# Side-chain swaps in a nanobody against TFB5

The starting design is a 114-residue nanobody modeled against a mostly helical face of its target, the general transcription and DNA repair factor IIH subunit TFB5 from Ostreococcus. All structures and binding effects here are predictions, not experimental findings.

Target: MVSAVHGVMITADVPIKQYILHLNDVAPAERKFVVVDLDARRVLVQPDAVDAIHREIEAFQQSTQYVAPLASAKP

Starting binder: QVQLVESGGGLVQVGGSLRLSCVVSGSISSHYITGWYRQAPGKRREMVADIYFSGYAYYAGSVKGRFTISRDNAKKTSYLQMNNVKPEDTGVYYCRLADGDTYWGQGTQVTVSS

This is the structural model for those sequences.
Amino acid sequence: MVSAVHGVMITADVPIKQYILHLNDVAPAERKFVVVDLDARRVLVQPDAVDAIHREIEAFQQSTQYVAPLASAKP
Amino acid sequence: QVQLVESGGGLVQVGGSLRLSCVVSGSISSHYITGWYRQAPGKRREMVADIYFSGYAYYAGSVKGRFTISRDNAKKTSYLQMNNVKPEDTGVYYCRLADGDTYWGQGTQVTVSS
Repeated sequence: MVSAVHGVMITADVPIKQYILHLNDVAPAERKFVVVDLDARRVLVQPDAVDAIHREIEAFQQSTQYVAPLASAKP
Repeated sequence: QVQLVESGGGLVQVGGSLRLSCVVSGSISSHYITGWYRQAPGKRREMVADIYFSGYAYYAGSVKGRFTISRDNAKKTSYLQMNNVKPEDTGVYYCRLADGDTYWGQGTQVTVSS
């Protein structure tokens, strides 16, 4: 069998894609998860890393937002 | 210039507890990974625990359930709570921080005595 590239493809805006690469860069060898860096917006990652990546993206997005609308509540 | 200052090392009895702290000073990205590594004499430095910006943590199998890492992003500080320590936990504990570059502390000795 020709080996298929195994993984989950993540499509994201450029800043988020760069953060995913950053997470891979700072991870220790046993937790590296990037299988293929496809292009500016897409990266194939190991399936067991998806939950961790999602968690870190969520925290990153919350930390980089400057001002949330105050239409319904104050923070 | 980035500096990592460890504290809290020392002598602890088997089964006891110890808490290590690492304070980061200097200009650094807010989305760093930080953690603790240790090195026993004659052995390679090994990961003990690290913690991501979100607070999500990883542990070496040998310390799971006994050690807990936490971080206070506002204070740029991480903590390693070591409970139920064993003789094999003896070694020099190093704070590590990665933000694209990697930084290490000078190390603090932990000695577990019978």

Numbering is sequential along each chain. In the binder's CDR1, His31 packs against target Tyr19 and Phe60 and hydrogen-bonds to His22 and Ser63. Binder Ile33 and CDR3's Ala98 both rest on target Val26.

In CDR2, Asp50, Tyr52 and Tyr58 meet target Arg31 through a salt bridge, a hydrogen bond and packing, respectively. Binder Phe53, Ser54 and Tyr56 lie along the target helix spanning Arg55 to Ser63. This design is the initial running best.

## Histidine at 58, glycine at 96

With histidine in place of Tyr58 and glycine in place of Arg96, predicted affinity falls. Tyr58 packs against target Arg31, while Arg96 only grazes target Val26. The candidate has no reliable pose, and either the smaller ring or the more flexible backbone could be responsible.

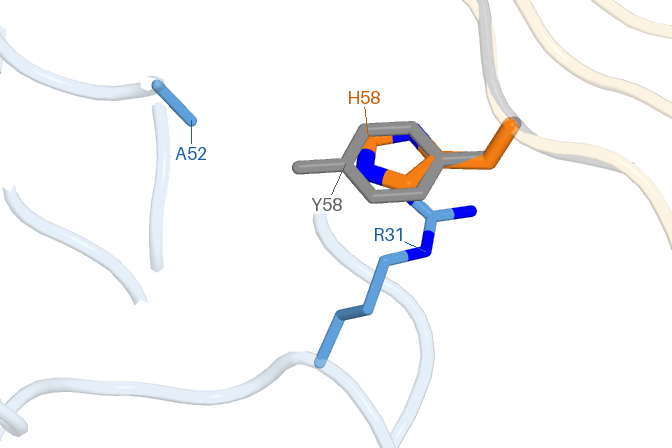
Histidine in place of Tyr58, overlaid on the earlier pose near target Arg31 and Ala52, with the old side chain gray, the new orange and target residues blue. Dashes in these pictures mark polar contacts in a single prediction; the description keeps to bonds found in a majority of the models.

## Tyrosine at 50, leucine at 96

With tyrosine in place of Asp50 and leucine in place of Arg96, the binder is expected to bind far less tightly. Its placement becomes uncertain. Neutral tyrosine cannot reproduce the salt bridge to target Arg31, a plausible cost, though leucine may contribute.

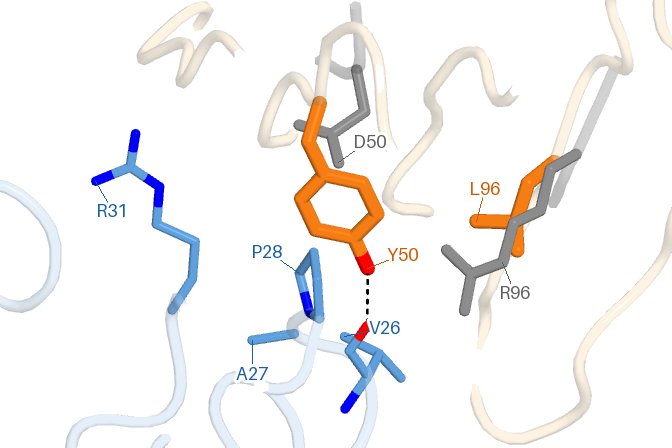
Tyrosine at 50 and leucine at 96, with target Val26 and Arg31.

## Phenylalanine at 98

When phenylalanine is modeled in place of Ala98, the complex is destabilized. Alanine's methyl group lies against target Val26. No dependable pose emerges for the ring, which may be harder to accommodate there.

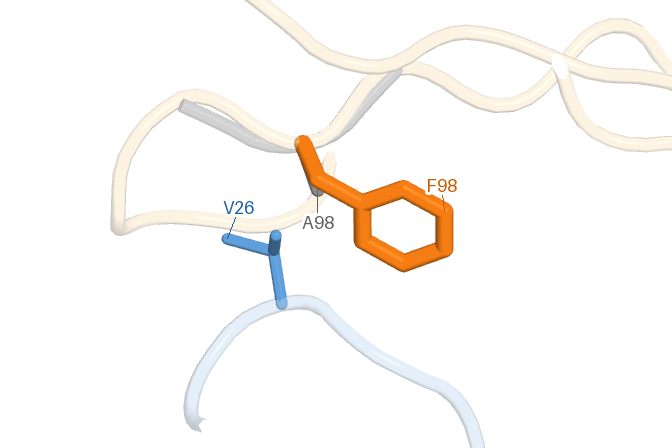
Phenylalanine at 98, overlaid on the earlier pose beside target Val26.

## Threonine at 99

With threonine in place of Asp99, predicted affinity stays about where it was. Both residues merely brush target His22 and Val26, so the negative charge seems dispensable. The starting design remains the running best.

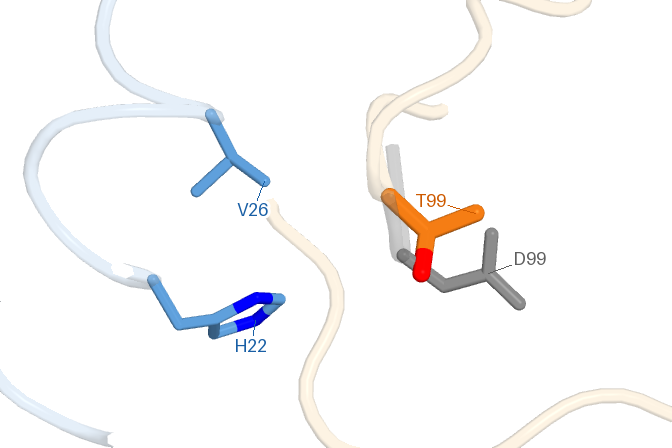
Threonine at 99, with target His22 and Val26.

## Glutamate at 50, isoleucine at 98

With glutamate in place of Asp50 and isoleucine in place of Ala98, weaker binding is expected. The swaps lengthen the acid facing target Arg31 and add bulk beside target Val26. Without a trustworthy pose, their effects cannot be separated.

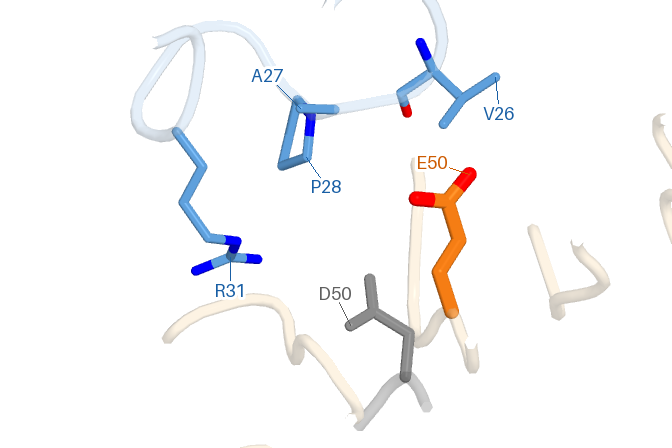
Glutamate at 50, with target Pro28 and Arg31.

## Isoleucine at 30, leucine at 53

When isoleucine is modeled in place of Ser30 and leucine in place of Phe53, the complex is stabilized. Ser30 has no steady contact, whereas isoleucine grazes target Ser63. Position 53 keeps target Ala59 and trades Ser63 for Phe60, a more hydrophobic partner that may suit leucine. Either swap could explain the gain, and both enter the running best.

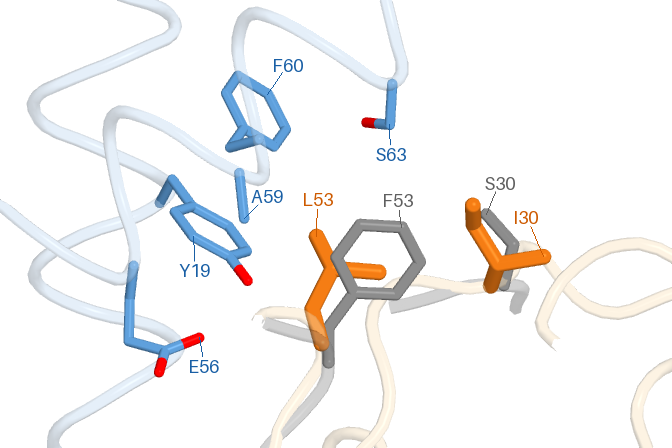
Isoleucine at 30 and leucine at 53, with target Ala59, Phe60 and Ser63.

## Valine at 52

With valine in place of Tyr52, predicted affinity falls sharply. The tyrosine packs against target Leu23 and Glu56 and hydrogen-bonds to Arg31. Valine has neither its reach nor its hydroxyl, which probably explains why no convincing pose is found.

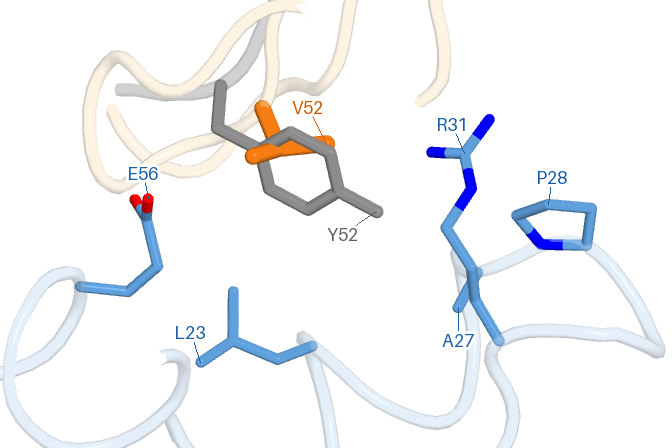
Valine at 52, overlaid on the earlier pose near target Leu23, Arg31 and Glu56.

## Tryptophan at 58

With tryptophan in place of Tyr58, the binder is expected to bind less tightly. The larger ring still packs against target Arg31, and binder Ile30 now packs against target Ser63. These contacts do not account for the decline.

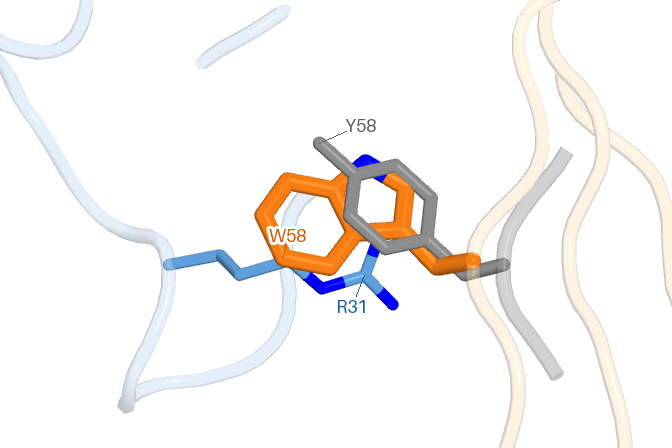
Tryptophan at 58, with target Arg31.

## Leucine at 54

When leucine is modeled in place of Ser54, the complex is strongly destabilized. Serine packs against target Arg55 and hydrogen-bonds to Glu56 through both backbone and side chain. Leucine gives no reliable pose, suggesting that a small hydroxyl suits this charged spot better than a bulky hydrocarbon.

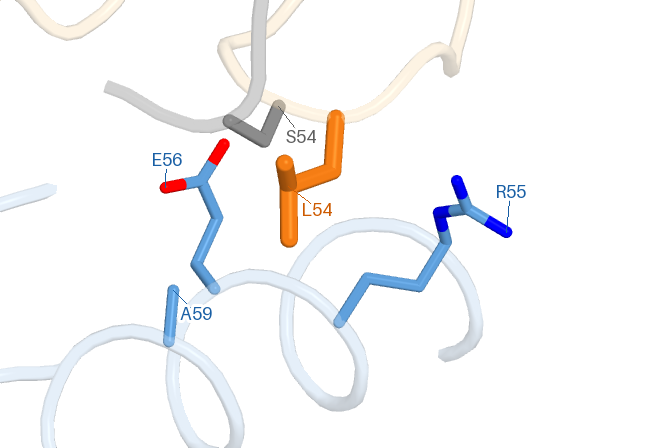
Leucine at 54, with target Arg55, Glu56 and Ala59.

## Histidine at 30, asparagine at 54

With histidine in place of Ile30 and asparagine in place of Ser54, predicted affinity drops steeply, and the pose is unresolved. Ile30 only skims target Ser63, so suspicion falls on position 54. Asparagine can hydrogen-bond but may not match serine's geometry at target Glu56, although the pairing leaves this unproven.

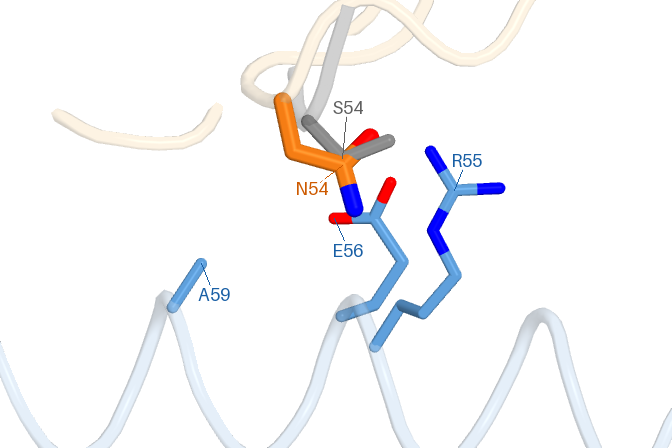
Asparagine at 54, with target Arg55 and Glu56.

## Isoleucine at 54, valine at 56

With isoleucine in place of Ser54 and valine in place of Tyr56, much weaker binding is expected. The candidate cannot be placed with confidence. It gives up both the hydroxyl that bonds to target Glu56 and the ring against target Arg55, and either loss could matter.

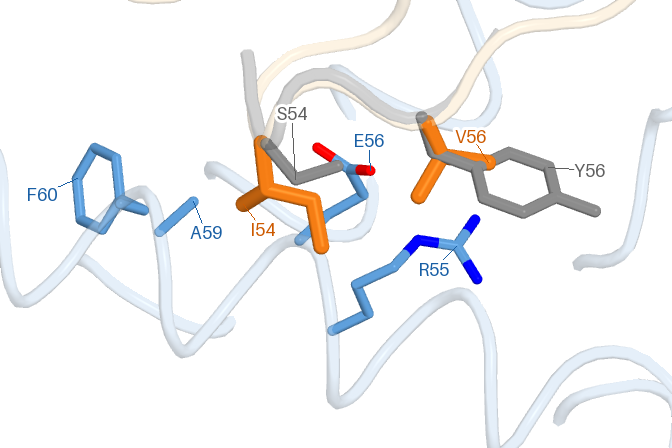
Isoleucine at 54 and valine at 56, overlaid on the earlier pose near target Arg55 and Glu56.

## Phenylalanine at 52 and 58

When phenylalanine is modeled in place of both Tyr52 and Tyr58, the complex is greatly destabilized and has no clear pose. Both rings remain but lose their hydroxyls. Tyr52's hydrogen bond to target Arg31 is a likely casualty, though position 58 may share the cost.

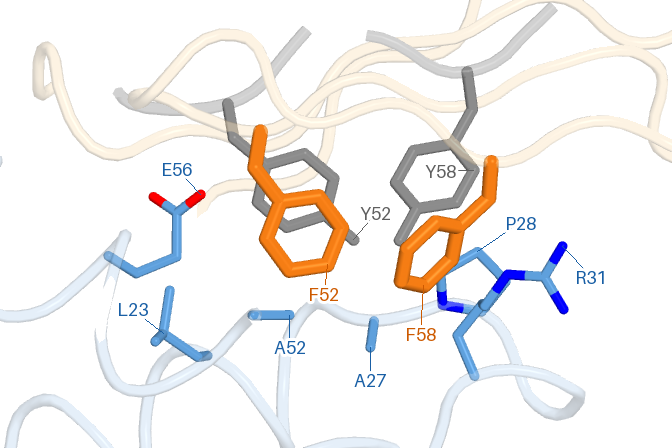
Phenylalanine at 52 and 58, with target Leu23, Arg31 and Glu56.

## Leucine at 33

With leucine in place of Ile33, predicted affinity rises sharply. Both isomers pack against target Val26. Elsewhere, binder Tyr52 gains packing on target Arg31, while binder Leu53 loses target Phe60. Branching farther from the backbone may give a better fit, but the contacts hardly explain so large a gain. This candidate becomes the running best.

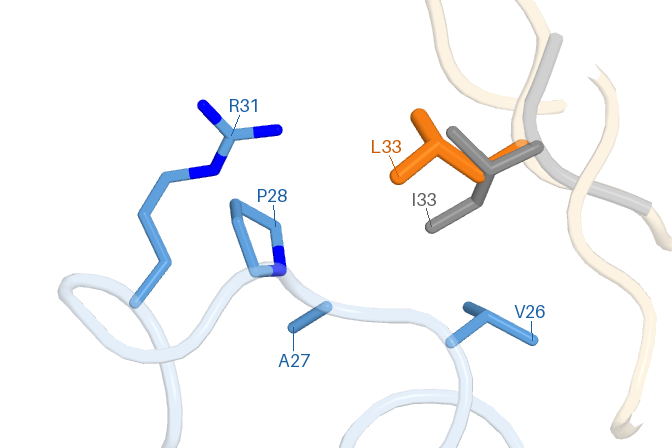
Leucine at 33, with target Val26, Ala27, Pro28 and Arg31.

## Glutamine at 50, lysine at 58

With glutamine in place of Asp50 and lysine in place of Tyr58, the binder is expected to bind far less tightly. Target Arg31 loses its salt-bridge partner, and a positive side chain replaces the adjacent ring. Repulsion is plausible, but there is no credible pose to check.

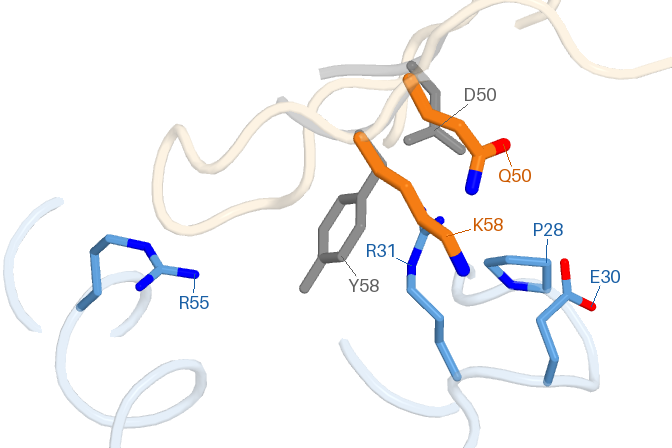
Glutamine at 50 and lysine at 58, overlaid on the earlier pose near target Glu30, Arg31 and Arg55.

## Phenylalanine at 58 and 98

When phenylalanine is modeled in place of both Tyr58 and Ala98, the complex is destabilized. The new rings keep the packing on target Arg31 and Val26, respectively, but binder Tyr52 stops packing against Arg31. A ring can therefore fit at 98, though this pair brings no benefit.

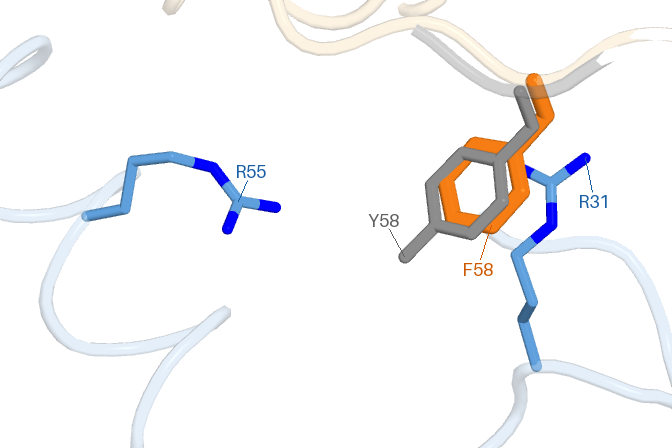
Phenylalanine at 58, with target Arg31 and Arg55.

## Threonine at 32, phenylalanine at 58

With threonine in place of Tyr32 and phenylalanine in place of Tyr58, predicted affinity falls. Tyr32 has no steady contact, whereas threonine hydrogen-bonds to target His22 and packs against His22 and Val26. Phe58 stays on target Arg31.

Binder Leu53 regains target Phe60 and adds a backbone hydrogen bond to Glu56, and binder Asp99 bonds to target His22. However, binder His31 loses its packing on target Tyr19 and its bonds to His22 and Ser63. Those losses, or the missing hydroxyl at 58, may outweigh the gains.

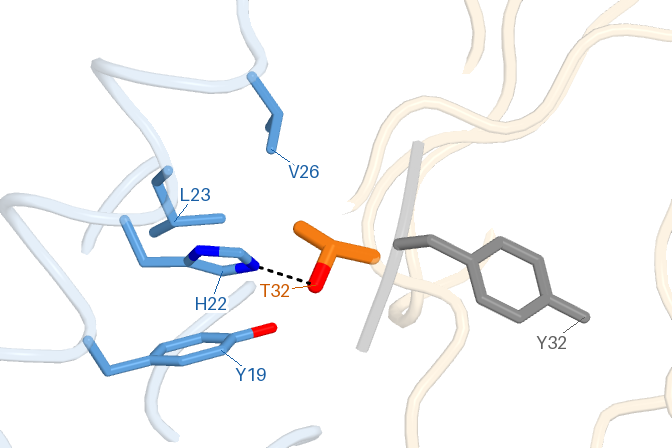
Threonine at 32, with target Tyr19, His22 and Val26.

## Isoleucine at 31, threonine at 32

With isoleucine in place of His31 and threonine in place of Tyr32, the binder is expected to bind more tightly. Ile31 keeps none of histidine's steady contacts, but Thr32 hydrogen-bonds to target Tyr19 and His22 and packs against both and Val26. Binder Leu53 regains target Phe60, while binder Tyr52 loses packing on target Arg31.

Threonine, offering both a hydroxyl and a methyl, appears to take over as the loop's anchor. Neither swap is tested alone, so the credit is shared, and both join the running best.

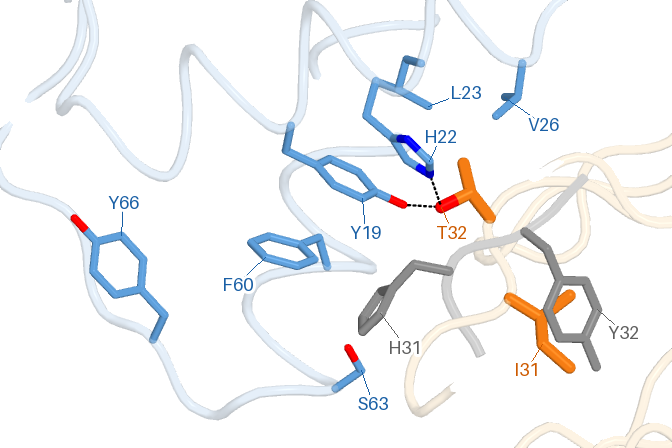
Isoleucine at 31 and threonine at 32, with target Tyr19, His22, Val26 and Phe60.

## Isoleucine at 56

When isoleucine is modeled in place of Tyr56, the complex is essentially unaffected. Isoleucine keeps the packing on target Arg55 and adds target Ala52, while binder Tyr52 and Ser54 gain packing on target Arg31 and Glu56, respectively. A ring seems optional here, but the running best retains tyrosine.

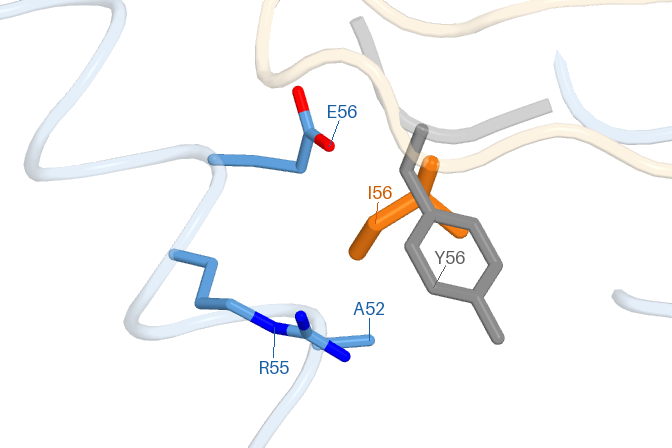
Isoleucine at 56, with target Ala52, Arg55 and Glu56.

## Glutamate at 50, isoleucine at 53

With glutamate in place of Asp50 and isoleucine in place of Leu53, predicted affinity falls steeply. Glutamate preserves the salt bridge to target Arg31. Isoleucine, however, only grazes target Ala59, Phe60 and their neighbors, and binder Thr32 loses its bond to target Tyr19. Either the longer acid or the altered branching could loosen the fit.

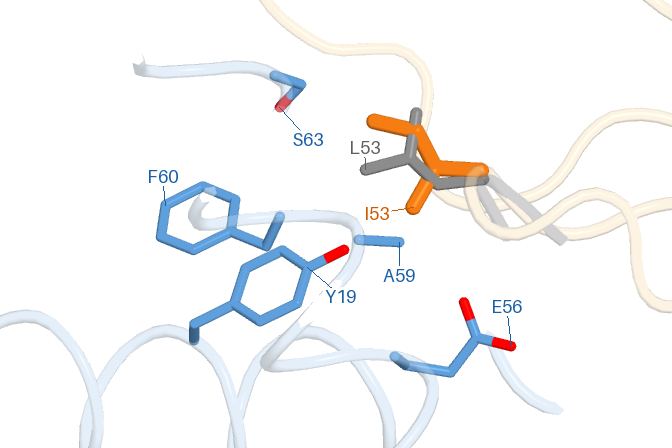
Isoleucine at 53, with target Tyr19, Ala59 and Phe60.

## The resulting design and what the target favors

The overall best carries Ile30, Ile31, Thr32, Leu33 and Leu53. It has a confidently modeled interface and is predicted to bind far more tightly than the starting design.

Final binder: QVQLVESGGGLVQVGGSLRLSCVVSGSISIITLTGWYRQAPGKRREMVADIYLSGYAYYAGSVKGRFTISRDNAKKTSYLQMNNVKPEDTGVYYCRLADGDTYWGQGTQVTVSS

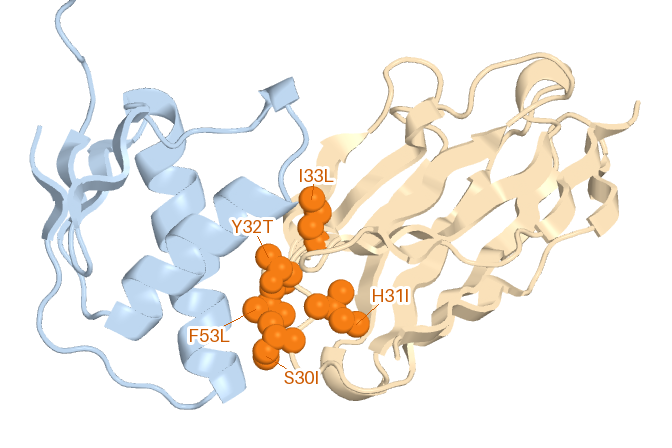
The whole final complex, with the target pale blue, the binder pale orange and side chains that differ from the start as orange spheres.

The predictions favor a polar core in CDR2. Around target Arg31, the binder does best with aspartate at 50 and tyrosines at 52 and 58, although position 50 is never varied alone. Target Glu56 appears to want the small hydrogen-bonding serine at binder position 54.

Around this core, shape seems to matter more than size. The models favor Leu33 and a small Ala98 against target Val26, and Leu53, introduced together with Ile30, against target Ala59 and Phe60. Thr32 serves target Tyr19 and His22 when paired with Ile31. Position 56 accepts tyrosine or isoleucine, and position 99 aspartate or threonine.

The predictions argue against removing the acid at 50, shrinking Tyr52, enlarging Ser54 or Ala98, and replacing Tyr58. They also warn against assuming that similar residues are interchangeable, or that more contacts mean higher predicted affinity.